Scientist: The target is a RimJ/RimL family protein N-acetyltransferase from Rhodobacterales. Its sequence is: MTIPLTSAPVLETERLILRGPLRSDLPELTHFMTSSPRMEAQGEAISKEQAWFAFLTGVGHWQWHGFGFFTLVERGQSRPIGRVGLLKHSNWPKVELAWHLFEGAEGSGYATEAGQAVRRWAYQEHGFNQLVSYIDHKNHRSQAVAKRLGAKSDGTRADHEPDAEVWTHLPEPI

The starting minibinder, 76 residues long, is: MKKEMEQIALILLKKLPDELLQAVVASEMYFFMQYAKGKDPLDFKKEMAKELDEEQRKIFLKTFDEAYEEFLKSLK

The predicted pose of the binder on its target:
Amino acid sequence: MTIPLTSAPVLETERLILRGPLRSDLPELTHFMTSSPRMEAQGEAISKEQAWFAFLTGVGHWQWHGFGFFTLVERGQSRPIGRVGLLKHSNWPKVELAWHLFEGAEGSGYATEAGQAVRRWAYQEHGFNQLVSYIDHKNHRSQAVAKRLGAKSDGTRADHEPDAEVWTHLPEPI
Amino acid sequence: MKKEMEQIALILLKKLPDELLQAVVASEMYFFMQYAKGKDPLDFKKEMAKELDEEQRKIFLKTFDEAYEEFLKSLK
């Protein structure tokens, strides 16, 4: 039924399917971004147009770079529960591993599980040997995920976001 | 500057006629905004144009100018 928007592969983990963005994802992403108390509590409310912009960014990243955000779905379900992926910042080779779980999907280890799969794919498919994650120094939940993935921080702050610390992922043994 | 660029982006993306061009421009503009210190929207226009083929560049430049003009009018 759904037509792929990208050439993203499908990755599978114990509990998750990781796939490229689909047009059918847009309503759920829009609802999450515009109605989530968590998103609203972080500042100004997100408009439907801003959600659309975020969706297009994900699609375009795949088209432009050949990697990007995977949409996370629990095995046997169709509803997106988050995104995990690789982001190219303007200063190569700073490829970021990033994760966003939607409200209700947190606390089950899904970000770690998906992050391991995406990082392995990145190393194997693209030959990356150093990934970073940019995590706000106050974001203890994401810091815990980074630690479980084995990433390390020395307190260095990101050039593009002074409140974010740089977490460096270890290369996968070859 | 980041909010200004976002407003221009939303106008521009609505005006672009091709979904692939919309998606690529959205992605590039989002990451440009992360490193926009000392830059303005016309810097993005120039940098994006270098990345596009001749046909896409023509469409992009025209549409960017229209979106930028609309944004400027919204400030009045």

Where does it sit on the target?

Colleague: Mainly along the target's helical stretch from Glu49 to His65, which presents the aromatic rings of Trp52, Phe53 and Trp64. It also reaches the target's Arg23 and the loops carrying His89 and His160. All structures and outcomes here are computed, and none is confirmed by experiment.

Scientist: The first trial puts alanine in place of Ser27, in the binder's second helix. What happens?

Colleague: It is predicted to weaken binding. Serine lies against the target's Thr57 and Gly60 and hydrogen-bonds to the backbone of His61. With alanine, the binder cannot be placed reliably, perhaps because the hydroxyl that makes this bond is gone. The starting design remains the current lead.

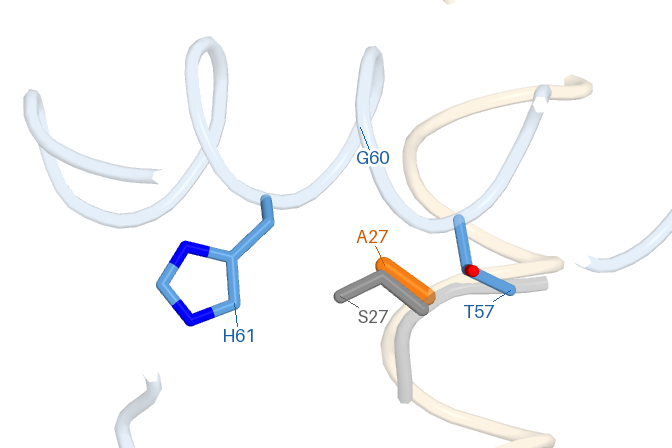
Alanine (orange) in place of the binder's Ser27 (gray), with target residues Thr57, Gly60 and His61 in blue. Each close-up shows one of several predicted models, with close polar atoms joined by dashes; the text counts only contacts that most of the models share.

Scientist: What about aspartate in place of Leu13 and proline in place of Leu20, in the binder's first and second helices?

Colleague: Predicted affinity decreases sharply. Leu13 covers the target's Trp52, Phe53 and Leu56, and Leu20 meets its Gln63, whereas the variant has no dependable placement. A charge on a hydrophobic patch or a proline in a helix could each be costly, but this trial cannot separate them.

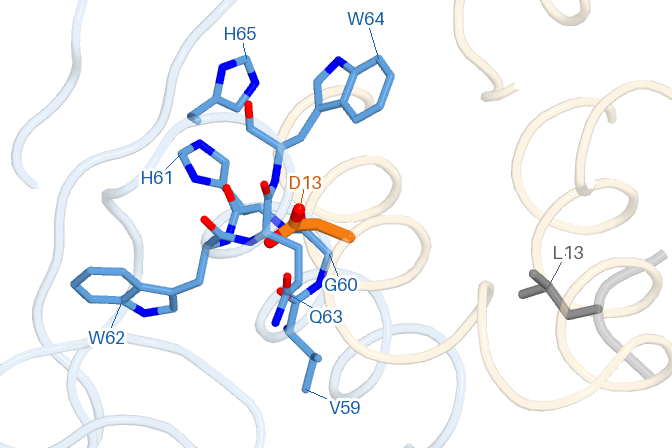
Aspartate in place of Leu13, overlaid on the earlier design's pose, with target residues Val59 through His65.

Scientist: And proline in place of Ala9 with phenylalanine in place of Leu13, both in the binder's first helix?

Colleague: The pair is predicted to destabilize the complex greatly. Both original residues touch the target's Phe53, and the variant's contacts are uncertain. Proline may distort the helix and phenylalanine may crowd the patch, though neither can be blamed alone.

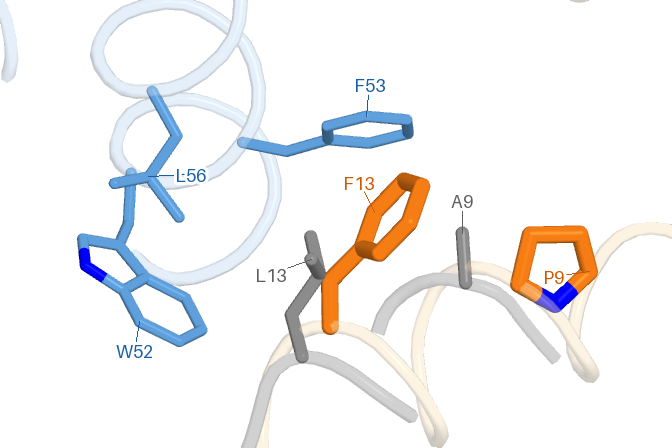
Proline in place of Ala9 and phenylalanine in place of Leu13, overlaid on the earlier pose, with the target's Trp52, Phe53 and Leu56.

Scientist: How does isoleucine fare in place of Tyr35, in the binder's second helix?

Colleague: It is expected to hurt. Tyrosine rests on the target's His89, Ser90 and His160, hydrogen-bonding to both histidines. Isoleucine, shorter and without a hydroxyl, only grazes Ser90, Asn91 and Trp92, suggesting that these loops suit a long, polar aromatic. The binder's Ala26 also loses its backbone hydrogen bond to the target's Thr57.

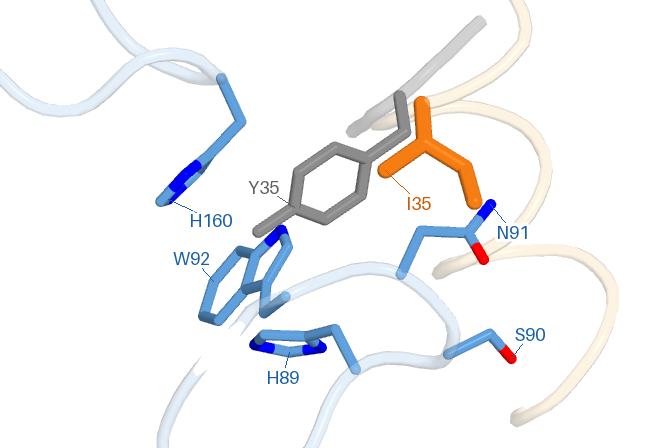
Isoleucine in place of Tyr35, with the target's His89, Ser90, Asn91, Trp92 and His160.

Scientist: In the same helix, what does threonine do in place of Val24?

Colleague: The predicted effect is negative. Valine leans on the target's Trp64, and with threonine the docking becomes uncertain. The two side chains have similar shapes, so exchanging a methyl for a hydroxyl probably spoils a hydrophobic contact.

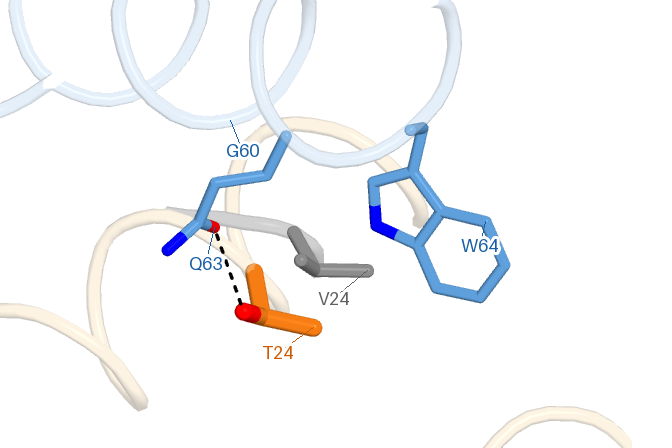
Threonine in place of Val24, with the target's Gly60, Gln63 and Trp64.

Scientist: What about valine in place of the binder's Ala9?

Colleague: That is predicted to weaken binding greatly. Alanine's methyl sits against the target's Phe53, while the valine variant cannot be positioned with confidence. There may be too little room for a branched side chain, and valine also favors helices less.

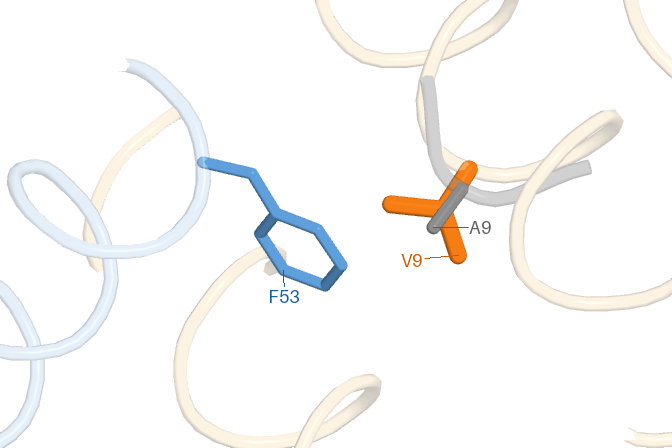
Valine in place of Ala9, with the target's Phe53.

Scientist: And glycine in place of that same Ala9?

Colleague: Predicted affinity decreases, though less than with valine, and the placement is again doubtful. Glycine removes the methyl that meets the target's Phe53 and makes the backbone more flexible. The position seems to want a small side chain that supports a helix.

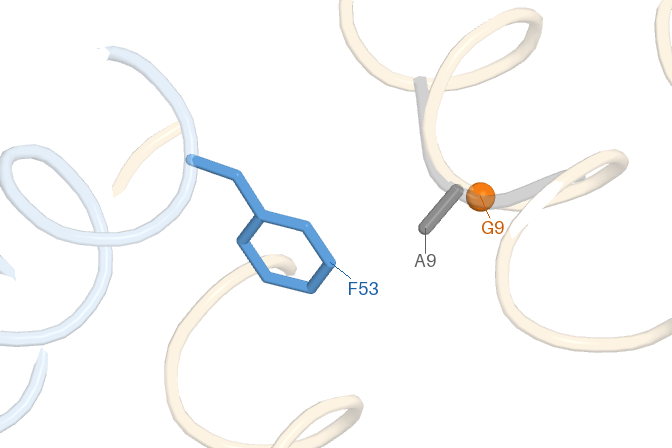
Glycine in place of Ala9, with the target's Phe53.

Scientist: Next come phenylalanine in place of the binder's Leu20 and asparagine in place of its Ser27. What is the result?

Colleague: Together they are predicted to strengthen binding, and this variant replaces the start as the current lead. Phenylalanine keeps leucine's contact with the target's Gln63. Asparagine touches the target's Gly60 and His61 but lacks serine's hydrogen bond and Thr57 contact. Elsewhere, binder Lys14 gains contact with target Glu49, and binder Phe31 loses target Lys88. This trial alone cannot assign the credit.

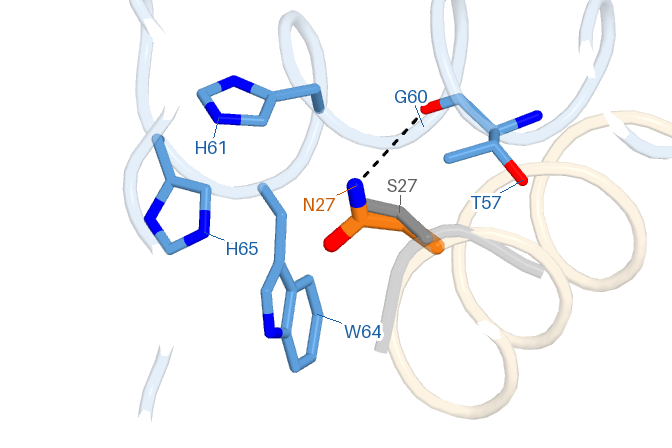
Asparagine in place of Ser27, with the target's Thr57, Gly60, His61, Trp64 and His65.

Scientist: From there, what does alanine do in place of Asn27?

Colleague: The predicted effect is strongly negative. Asparagine lies against the target's Gly60 and His61, but alanine leaves no trustworthy arrangement. Both alanine trials suggest that this spot prefers a polar group.

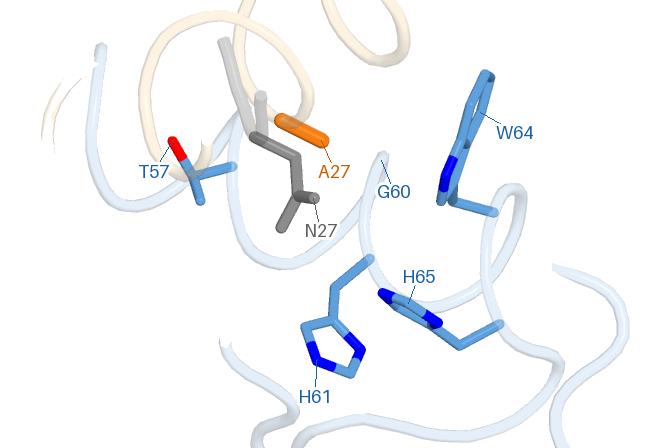
Alanine in place of Asn27, with target residues including Gly60 and His61.

Scientist: And serine in place of Asn27?

Colleague: Predicted affinity increases, making this the current lead. Serine recovers the contact with the target's Thr57 and the hydrogen bond to the His61 backbone, which probably explains its advantage. Only Phe20 now differs from the start, so that substitution is expected to help by itself, perhaps by offering the target's Gln63 a broader surface.

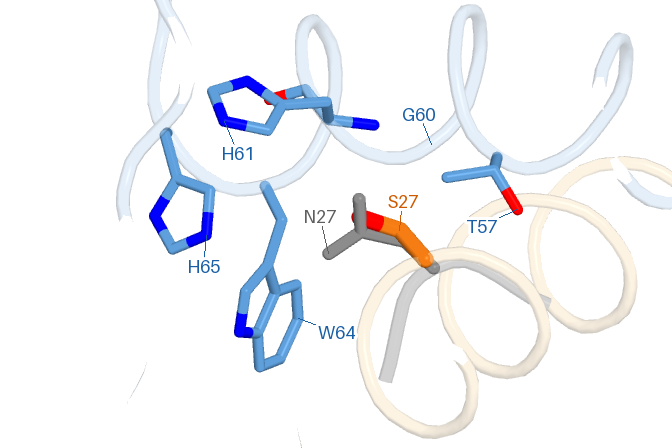
Serine in place of Asn27, with target residues including Thr57, Gly60 and His61.

Scientist: What about aspartate in place of Glu19, early in the binder's second helix?

Colleague: It is predicted to destabilize the complex severely. Glutamate forms a salt bridge with the target's Arg23, while aspartate makes no lasting contact. The charge is the same, but a side chain one carbon shorter apparently cannot reach. The binder's Tyr35 also loses touch with the target's Ser90.

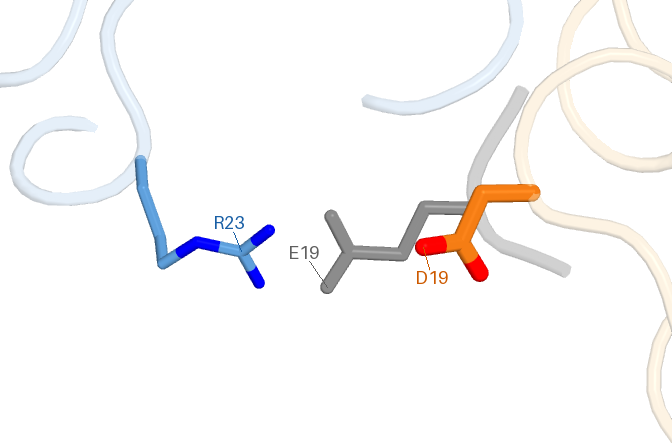
Aspartate in place of Glu19, with the target's Arg23.

Scientist: How does valine fare in place of the binder's Leu13?

Colleague: That substitution is expected to hurt. Both side chains touch the target's Trp52 and Phe53, but binder Glu6 loses its hydrogen bond to target Gln50 and its contact with Phe53. The backbone bond from binder Ala26 to target Thr57 goes too. The shorter valine may shift how the helices settle.

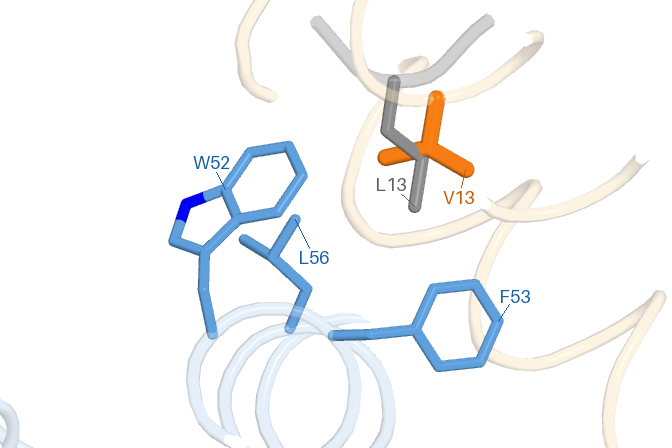
Valine in place of Leu13, with the target's Trp52, Phe53 and Leu56.

Scientist: And tyrosine in place of Ala26, midway along the binder's second helix?

Colleague: Predicted affinity decreases steeply. Alanine nestles against the target's Phe53 and Leu56, close enough for a backbone hydrogen bond to Thr57. The tyrosine variant has no reliable fit, probably because its ring is too large for so close an approach.

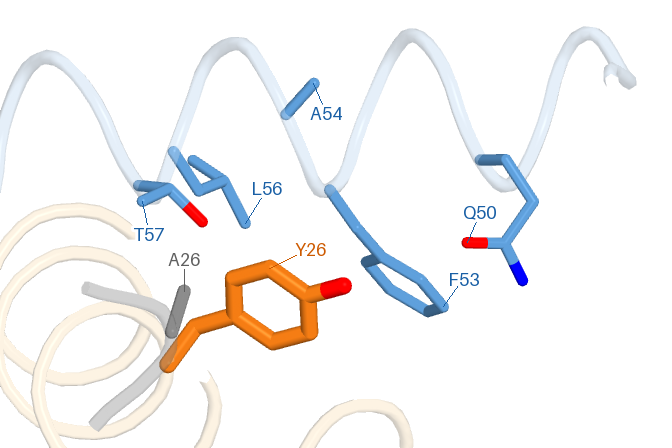
Tyrosine in place of Ala26, with target residues including Phe53, Leu56 and Thr57.

Scientist: What does methionine do in place of Leu16, in the loop between the binder's first two helices?

Colleague: It is predicted to stabilize the complex and is carried into the current lead. Neither residue touches the target consistently, so direct contacts do not explain the gain. Binder Gln22 now meets target Leu56, which may reflect a small adjustment transmitted from the loop.

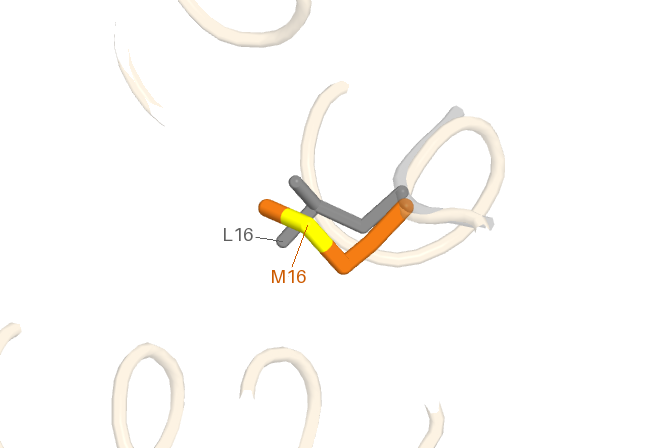
Methionine in place of Leu16, with no target residue near enough to be drawn.

Scientist: And proline in place of the binder's Ser27?

Colleague: It is predicted to weaken binding greatly, so serine stays. Serine fits against the target's Thr57, Gly60 and His61, whereas the proline variant's position is unresolved. Proline cannot donate the hydrogen bond to His61 and probably bends the helix as well.

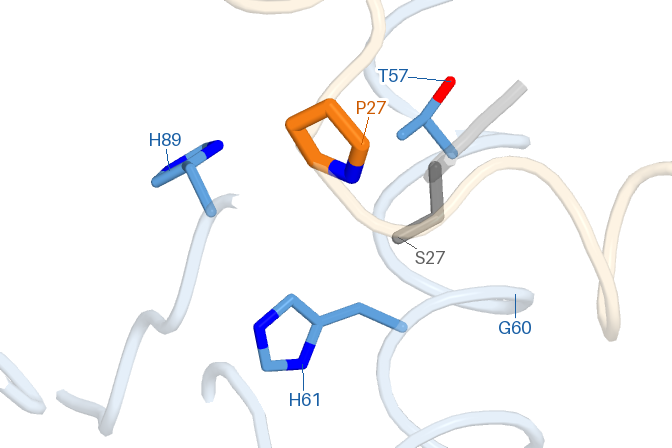
Proline in place of Ser27, with the target's Thr57, Gly60, His61 and His89.

Scientist: Which design ranks best overall?

Colleague: The one with methionine in place of Leu16 and phenylalanine in place of Leu20. Its predicted binding is far stronger than the start's, and its interface is modelled with confidence. Its sequence is: MKKEMEQIALILLKKMPDEFLQAVVASEMYFFMQYAKGKDPLDFKKEMAKELDEEQRKIFLKTFDEAYEEFLKSLK

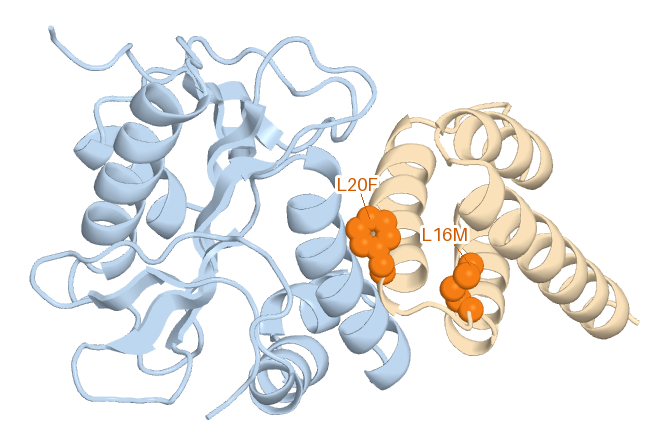
The final complex, with the target pale blue, the binder pale orange, and the binder's Met16 and Phe20 side chains as orange spheres.

Scientist: So what does this target want from a binder?

Colleague: The predictions favor a close hydrophobic fit around the target's Trp52, Phe53 and Leu56, with alanine at binder positions 9 and 26 and leucine at 13. They also favor nonpolar Val24 against the target's Trp64, aromatic Phe20 against its Gln63, and Met16 in the binder's loop. The preferred polar anchors are Glu19 reaching the target's Arg23, Ser27 bonding to its His61 backbone, and Tyr35 bonding to its His89 and His160. The binder's Glu6, Glu28, Tyr30 and Phe31 also line the interface, though no trial varies them.

The predictions argue against proline in the contacting helices, bulk at 9 or 26, glycine at 9, a polar group at 24, shorter side chains at 13, 19 or 35, and losing the hydroxyl at 27.